User: What surface of the septum site-determining protein MinC, from Pseudomonadota, does this nanobody cover?

Target: MSTGAPTSQKTALEFKSTSLTVPVLLLASNDISLIDQQLKEKVVQAPEFFKNSPLLIDLQKLNAQNLPIDFTEIVAIVRQHGFMPIGLRGGNEQQNGDALAMNLPQHSLHGSNVPLVNKAPAKTLPTPAPEEQKQTSQSIENKLVTQPIRSGQRVYAKGDLIVTATVSAGAEIMAEGNIHIYGSLRGRALAGVLGNVNSRIFCSDLQAELISIAGIYQLSDDLSKYPAHKPVQISLDNQTLIIKDI

Starting nanobody: EVQLVESGGGVVQPGGSLRLSCAASGFILSKTFMYWYRQAAGIERELIASIFPLDITLYVDSVKGRFTISRDNSENTMYLQMNSLRAEDTGLYYCAKLTLIPDKSGLIGVPYFYWGQGTLVTVSS

The predicted pose of the binder on its target:
Amino acid sequence: MSTGAPTSQKTALEFKSTSLTVPVLLLASNDISLIDQQLKEKVVQAPEFFKNSPLLIDLQKLNAQNLPIDFTEIVAIVRQHGFMPIGLRGGNEQQNGDALAMNLPQHSLHGSNVPLVNKAPAKTLPTPAPEEQKQTSQSIENKLVTQPIRSGQRVYAKGDLIVTATVSAGAEIMAEGNIHIYGSLRGRALAGVLGNVNSRIFCSDLQAELISIAGIYQLSDDLSKYPAHKPVQISLDNQTLIIKDI
Amino acid sequence: EVQLVESGGGVVQPGGSLRLSCAASGFILSKTFMYWYRQAAGIERELIASIFPLDITLYVDSVKGRFTISRDNSENTMYLQMNSLRAEDTGLYYCAKLTLIPDKSGLIGVPYFYWGQGTLVTVSS
């Protein structure tokens, strides 16, 4: 019979969570010559700070704009300037494959944990309730939010979502139908999340991190060309998001 | 070729846990709007959870706090961790991918869902 007291002391390790702050190279242009020149300028300004620095390469903005860039070439350029790339964030299919081939880890976009519902839960469970199935044709629950939606908060409407306040950076709003934001949109807005291509986003001030209609999305760099504080409507035309003045 | 293969279903007692997997091929899962649906006997498929680019997630009320959707980009695999399972969670679980395809006119993109074969989850007391 086993008589050994459980001496867990023979375990020689533990796992702990930690945070490590590293510089992030956010690329906003696919012009390799411009990238090289601006890296040189930054290194000249603070050579001791950048020498042998770890660097996380972030391609989110380029890929949101569908701007092609060769990840292998970017790695070569950053190494030439004395950085030590430690991985890739926000890469596309090809870039993630190239990173794997170079033994550089892919870092996920750390934006979500178990989502918290910031609205009262619906009384109905997803059980077979005949009344709820009848409601799919007309009785779609639209939602009105009159208070600011703050970072880390999430709002979801099965119908249209109307917000008469600011949607802060890091906040997420989603609807199966249209979204109207009478206020500043600095967070993320996803209309038609189940594929309703006719959904639109209307907002008074577009400074969003992400906009999406029916699975087609654009990220903040794509949107930086658009003047702030100008009311816009966003629609989907043949797989392209169209932003027009109202 | 787009393929979605679910696995991890089985029989479990109420209060138990299961983890479902959706192995994807033919596309990059992290760049795609991905969904878990379930279908109970005699009922239309219903949305359970979604994961979108930037790890934006959506859960229906009945599973919030019990289910967690996630993905592993290196394995091109989406997961659904199901805890505190109940009898009403019994059903066929599908992963799905949203894309847009041209309609007959070629002028309008219409939504199209690619579906896996499904994996059966049975919660029995």
């Amino acid at each position: 019979m086993s008589t050994g007291a459980p001496t867990s002391q023979k375990t020689a390790l533990e796992f702990k969570s930690t945070s490590l702050t590293v510089p992030v190279l956010l690329l906003a242009s696919n012009d390799i010559s411009l990238i090289d020149q601006q890296l040189k300028e930054k290194v000249v300004q603070a050579p001791e700070f950048f020498k042998n620095s770890p660097l996380l390469i972030d391609l989110q903005k380029l890929n949101a704009q569908n701007l092609p860039i060769d990840f292998t070439e970017i790695v070569a350029i950053v190494r030439q300037h004395g950085f030590m790339p430690i991985g890739l964030r926000g890469g596309n299919e090809q870039q993630n494959g190239d990173a794997l081939a170079m033994n550089l880890p892919q870092h996920s976009l750390h934006g979500s944990n178990v989502p918290l519902v910031n609205k009262a839960p619906a009384k109905t469970l997803p059980t077979p309730a005949p009344e709820e199935q009848k409601q799919t044709s007309q009785s779609i629950e639209n939602k009105l939010v009159t208070q600011p939606i703050r970072s880390g908060q999430r709002v979801y409407a099965k119908g249209d979502l109307i917000v008469t306040a600011t949607v802060s950076a890091g906040a997420e709003i989603m609807a199966e139908g249209n979204i109207h934001i009478y206020g500043s949109l600095r967070g993320r807005a996803l209309a038609g999340v189940l594929g309703n291509v006719n959904s639109r986003i209307f907002c008074s001030d577009l400074q969003a991190e992400l906009i999406s209609i029916a699975g087609i999305y654009q990220l903040s760099d794509d949107l930086s060309k658009y003047p702030a504080h100008k009311p816009v409507q966003i629609s989907l035309d043949n797989q392209t998001l169209i932003i027009k003045d109202i | 070729e787009v393929q979605l293969v679910e696995s991890g279903g089985g029989v479990v007692q109420p209060g138990g846990s299961l983890r479902l997997s959706c192995a994807a091929s033919g596309f990059i899962l992290s760049k795609t709007f991905m969904y878990w649906y379930r279908q109970a006997a005699g009922i239309e498929r219903e949305l359970i959870a979604s994961i979108f680019p930037l790890d934006i997630t959506l859960y229906v009320d009945s599973v919030k706090g019990r289910f967690t959707i996630s993905r592993d980009n290196s394995e091109n695999t989406m997961y659904l961790q199901m805890n505190s399972l109940r009898a009403e969670d019994t059903g066929l679980y599908y992963c799905a991918k949203l894309t847009l395809i041209p309609d007959k006119s070629g002028l309008i993109g219409v939504p199209y869902f690619y579906w896996g074969q499904g994996t059966l989850v049975t919660v029995s007391s």

Model: It covers a largely hydrophobic stretch of strands and loops. The binder's CDR2 lies on strands bearing the target's Met174, Leu190 and Tyr217, while CDR3 rests against the target loop around Leu194, Gly195 and Val197. All structures and binding effects here are inferred by computation, not measured. Numbering is sequential along each chain and follows no antibody scheme.

User: Taking the best design so far as the template each time, what does K104P do?

Model: It is predicted to improve binding, and this variant becomes the template. Neither lysine nor proline at this CDR3 position keeps a stable contact with MinC, so local contacts don't explain the gain. The nanobody docks differently, perhaps because proline restricts the loop's shape.

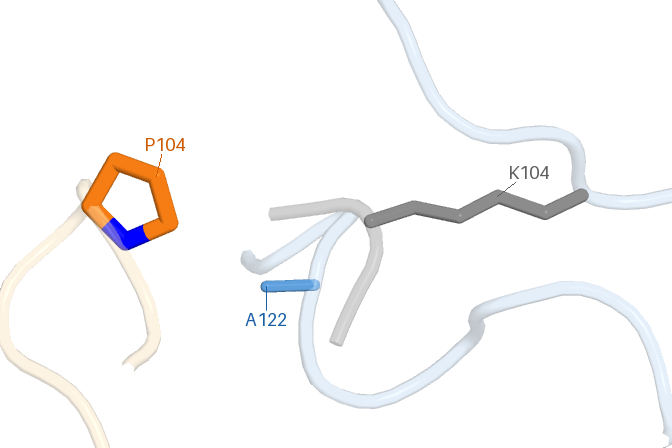
K104P near the target's Ala122, with the old side chain in gray, the new one in orange and the target in blue. These views use one predicted model apiece and draw its polar contacts as dashes; the text goes by what most predictions agree on, which may be fewer bonds.

User: What about P53M, in CDR2?

Model: The predicted effect is strongly negative. The binder's Pro53 rests against the target's Tyr217, whereas the methionine variant has no reliable binding arrangement. A compact, rigid ring probably suits this aromatic neighbour better than a long, flexible chain.

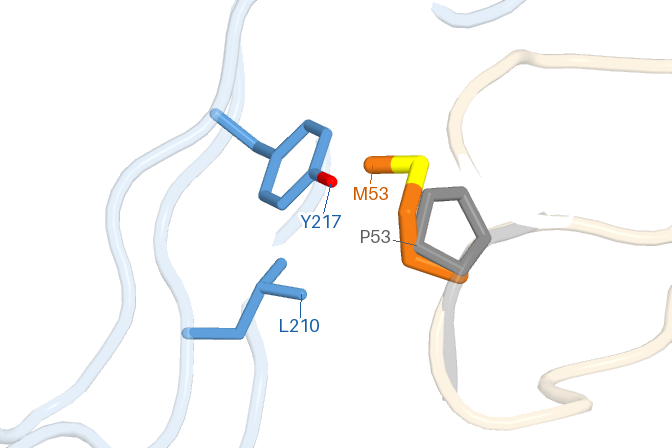
P53M with the target's Leu210 and Tyr217.

User: And F33Q, in CDR1?

Model: It underperforms badly in silico. The binder's Phe33 lies against the target's Leu190 and Gly215. In a shifted pose, glutamine keeps the Gly215 contact and hydrogen-bonds to the target backbone at Val193 and Gly215, but loses Leu190. Those bonds apparently cannot replace the ring's hydrophobic packing.

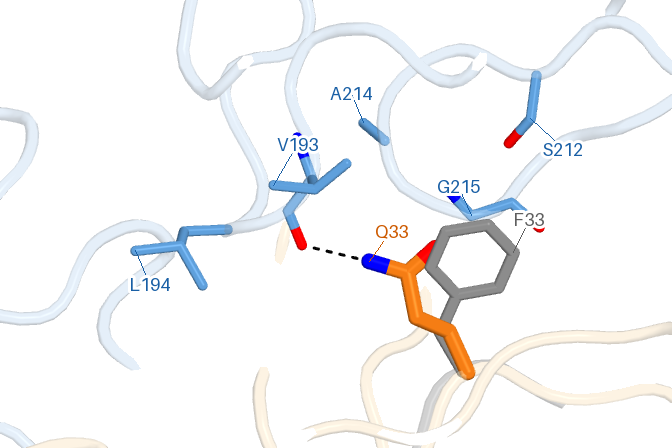
F33Q among the target's Val193, Leu194 and Gly215.

User: How does I108P fare?

Model: This CDR3 mutation is predicted to be helpful and joins the template. Isoleucine contacts the target's Val197; proline keeps that contact and adds Leu236. The binder also moves, bringing its Pro102 against the target's Gln239. A stiffer loop may fit this edge of the site more closely.

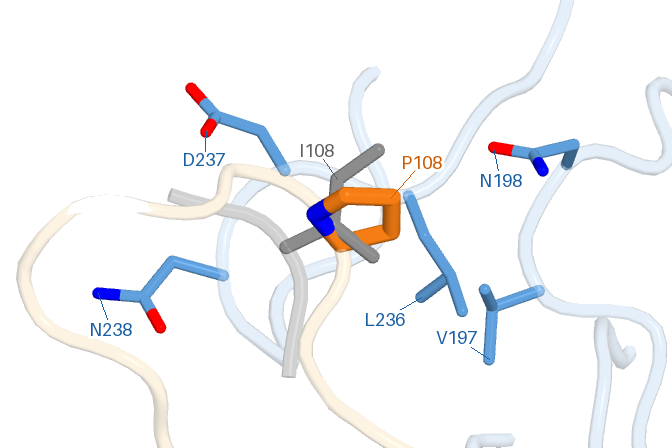
I108P with the target's Val197, Leu236 and Asn238.

User: What happens with L58A?

Model: It is predicted to impair binding, so leucine stays. Both side chains at this CDR2 position reach the target's Tyr156 and Met174, though the pose shifts. With the partners unchanged, a plausible cause is that alanine buries less hydrophobic surface.

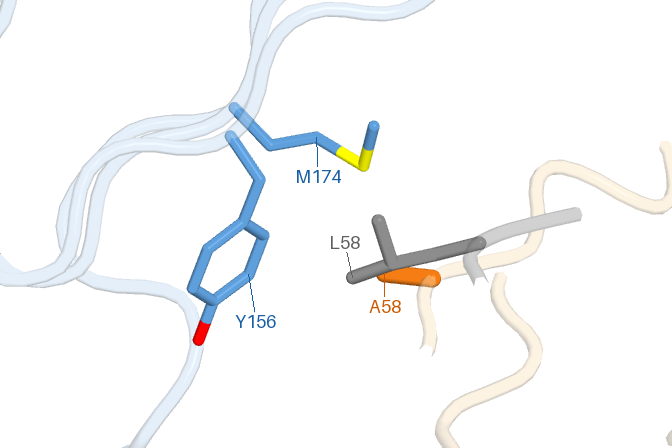
L58A beside the target's Tyr156 and Met174.

User: What does F33L/Y114F do?

Model: The pair is predicted to be very harmful. The template's Phe33 covers the target's Leu190 and Gly215, and its Tyr114, in CDR3, has no lasting contact. The variant cannot be placed on MinC with confidence. Losing the ring at position 33 is the likelier cause, given F33Q, but neither mutation is tested alone.

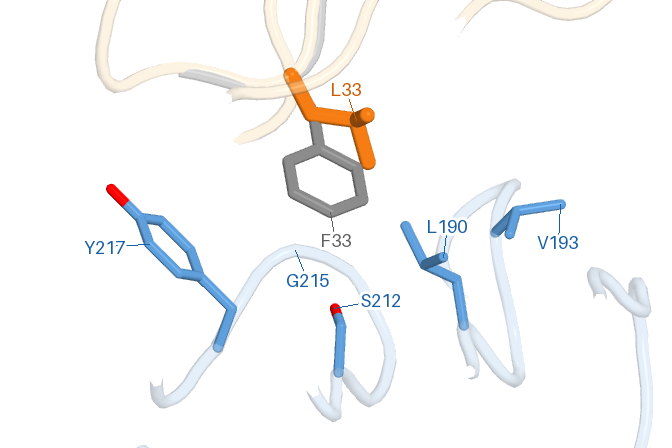
F33L with the target's Leu190, Val193 and Gly215.

User: And L98I/P108L, both in CDR3?

Model: This variant greatly underperforms the template in silico. The binder's Leu98 fits against the target's Gly195 and Ala214, which isoleucine only grazes. Leucine at 108 leaves the target's Val197 and Leu236 for faint contact with Thr21 and Asn238, and the binder's Pro102 loses Gln239 as the pose moves. Altered branching, a looser loop or both could be responsible.

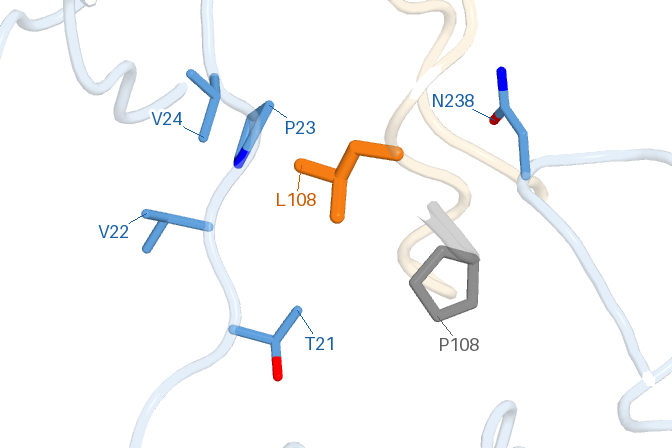
P108L near the target's Thr21, Val22 and Asn238.

User: How about D103G/S105P?

Model: The predicted effect is positive, and both CDR3 mutations enter the template. The binder's Asp103 only brushes the target's Asn238, while glycine makes a backbone hydrogen bond to it. Serine at 105 has no steady partner; proline lightly touches the target's Asp237 and Asn238.

As the pose adjusts, the binder's Gly106 and Gly109 gain backbone hydrogen bonds to Asp237 and Asn238, respectively. Its Leu100 trades packing against the target's Gln239 for Ala214, and its Pro108 releases Leu236. Glycine's freedom and proline's constraint may together shape the loop for these bonds, though their contributions can't be separated.

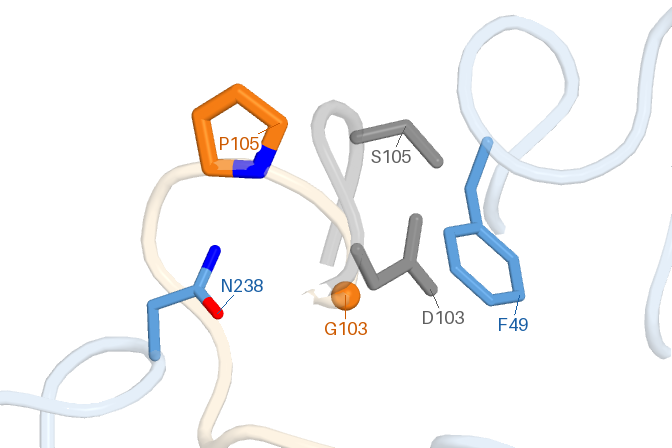
D103G/S105P with the target's Phe49 and Asn238.

User: What is the result of P53R/P104W?

Model: It is predicted to impair binding severely. In the template, Pro53 meets the target's Tyr217 and Pro104 skims Asn238; with both replaced, no dependable pose emerges. The result fits P53M in suggesting that long side chains are unwelcome at 53, but the bulky tryptophan could also contribute.

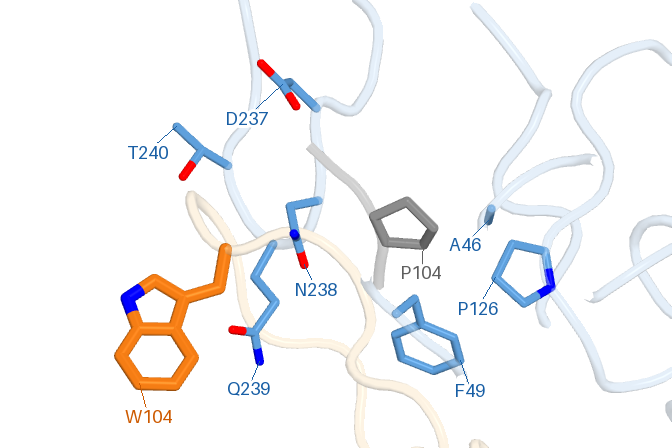
P104W among the target's Phe49, Asp237 and Asn238.

User: What about L100E, in CDR3?

Model: Its predicted effect is sharply negative. The binder's Leu100 nestles among the target's Val197, Ala214 and Ile216. Glutamate keeps the backbone hydrogen bond to the target's Gln239 but loses that packing, and the nanobody sits differently. Burying a charge in this nonpolar patch is probably too costly.

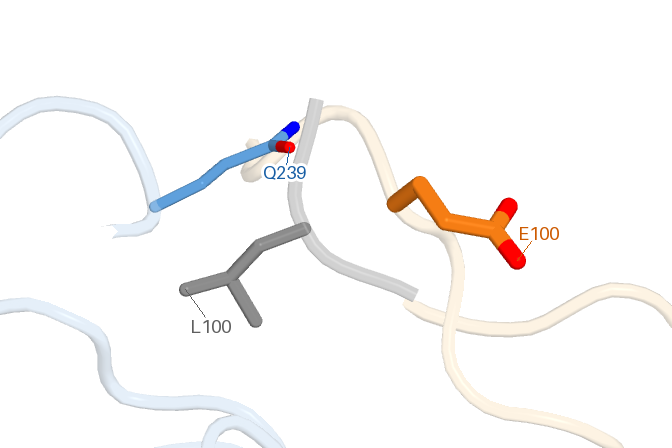
L100E beside the target's Gln239.

User: And I56P?

Model: In silico, it underperforms by a wide margin. The binder's Ile56, in CDR2, spans the target's Glu172, Met174, Arg188 and Leu190, while proline reaches only Glu172 and Leu190. In the shifted pose, the binder's Leu54 swaps packing against Arg188 for a backbone hydrogen bond. Proline seems too short to cover this surface and may distort the loop.

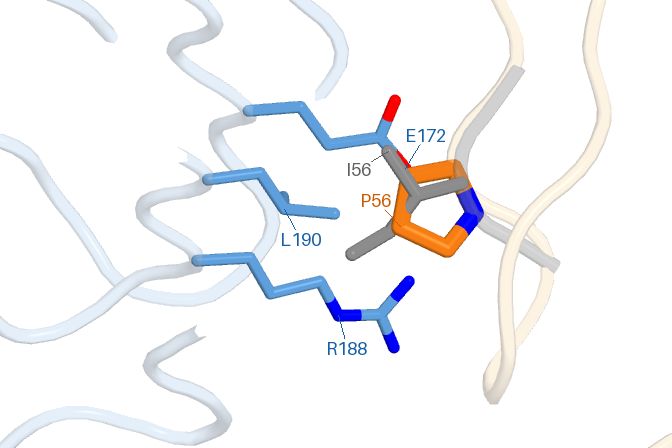
I56P with the target's Glu172, Arg188 and Leu190.

User: How does P111L compare?

Model: It is predicted to be highly harmful. The binder's Pro111, in CDR3, sits on the target's Gly195 and Val197, and leucine retains only Gly195. The binder moves: its Leu100 packs against Gln239 instead of Ala214, and its Gly106 and Leu107 lose backbone bonds to the target's Asp237 and Asn238. This proline likely helps position much of the loop.

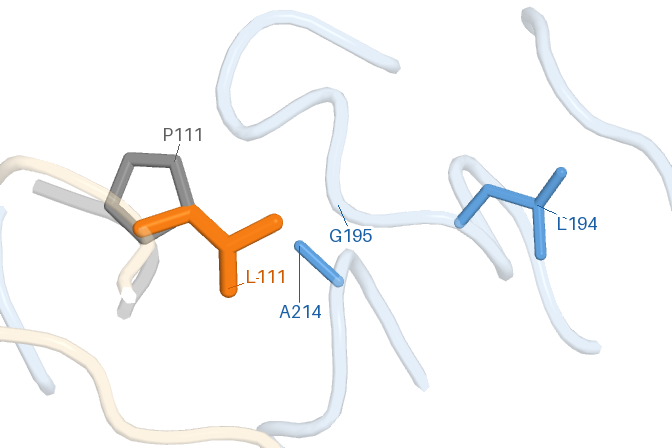
P111L near the target's Leu194, Gly195 and Ala214.

User: What happens with T57P/Y114F?

Model: A large negative effect is predicted. The binder's Thr57, in CDR2, hydrogen-bonds to the target's Arg154. Proline, lacking both a hydroxyl and a backbone NH, hardly reaches that arginine, and the docking changes. Position 114 has no steady contact either way, so suspicion falls on T57P, although Y114F can't be cleared.

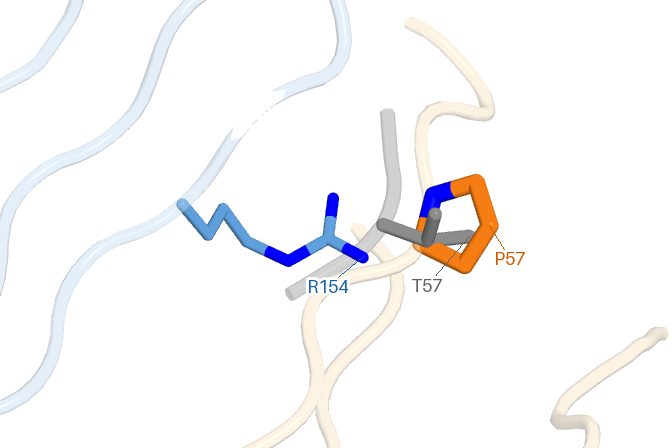
T57P beside the target's Arg154.

User: And L54Y/L100S?

Model: The combination is predicted to impair binding. Tyrosine at 54, in CDR2, keeps leucine's contacts with the target's Leu210 and Leu219 but drops Arg188. Serine at 100 gives up the hydrophobic patch and the bond to the target's Gln239, which it merely brushes. With the pose shifted, the binder's Pro104 and Leu107 reach the target's Phe50 and Phe49, while framework Leu47 leaves the target's Leu194. The new packing apparently doesn't offset the losses.

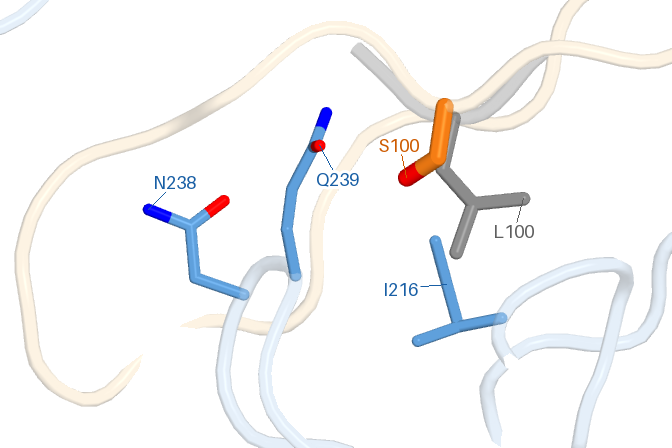
L100S with the target's Ile216, Asn238 and Gln239.

User: What does P102H do?

Model: It is predicted to be harmless but no real help, so the template keeps proline. Here in CDR3, proline leans on the target's Gln239. Histidine instead contacts the target's Leu20, Val22, Pro54 and Asn238, and pairs backbones with Thr21. The pose shifts, and the binder's Pro104 gains a backbone bond to Asn238. The contacts don't explain why this brings no gain.

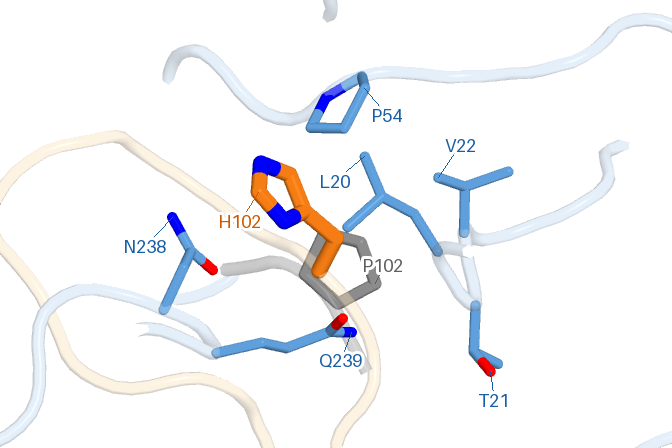
P102H among the target's Leu20, Thr21, Val22, Pro54 and Asn238.

User: Which design comes out best overall?

Model: The one carrying D103G/K104P/S105P/I108P. It far outperforms the starting nanobody in silico, and its interface is predicted with confidence.

Final nanobody: EVQLVESGGGVVQPGGSLRLSCAASGFILSKTFMYWYRQAAGIERELIASIFPLDITLYVDSVKGRFTISRDNSENTMYLQMNSLRAEDTGLYYCAKLTLIPGPPGLPGVPYFYWGQGTLVTVSS

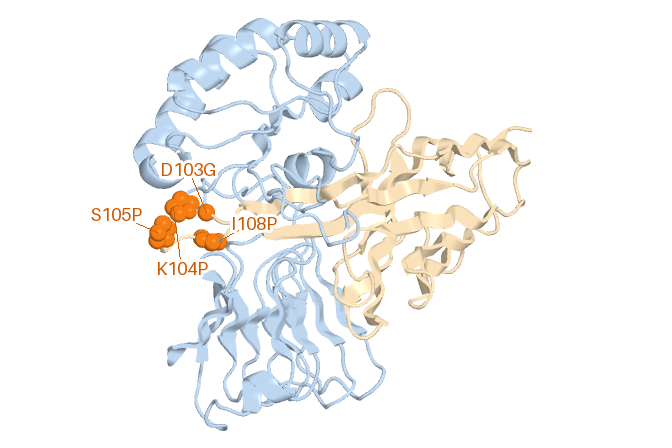
The whole complex, with MinC in pale blue, the nanobody in pale orange and D103G/K104P/S105P/I108P as orange spheres.

User: What does this target want from a binder?

Model: The predictions favor well-fitted hydrophobic side chains over the target's strands. On the binder, that means aromatic Phe33 over Leu190, compact Pro53 against Tyr217, Ile56 across Met174 and Leu190, and Leu58 on Tyr156, with Thr57 offering a hydrogen bond to Arg154. The binder's Tyr35, Leu47, Phe52 and Phe113 also pack around the target's Val193 and Leu194, but no variant tests them.

In CDR3, they favor nonpolar Leu100 and Pro111 around the target's Val197 and, less certainly, Leu98 on Gly195 and Ala214. The binder's Gly103 and prolines at 104, 105 and 108 appear to shape a loop whose backbone bonds to the target's Asp237 and Asn238.

They disfavor polar or charged replacements at binder positions 33 and 100, long side chains at 53, and trimming at 58. Proline is no general remedy either: it suits the middle of CDR3 but is disfavored at 56 and probably 57, where the existing residues supply packing or a hydrogen bond.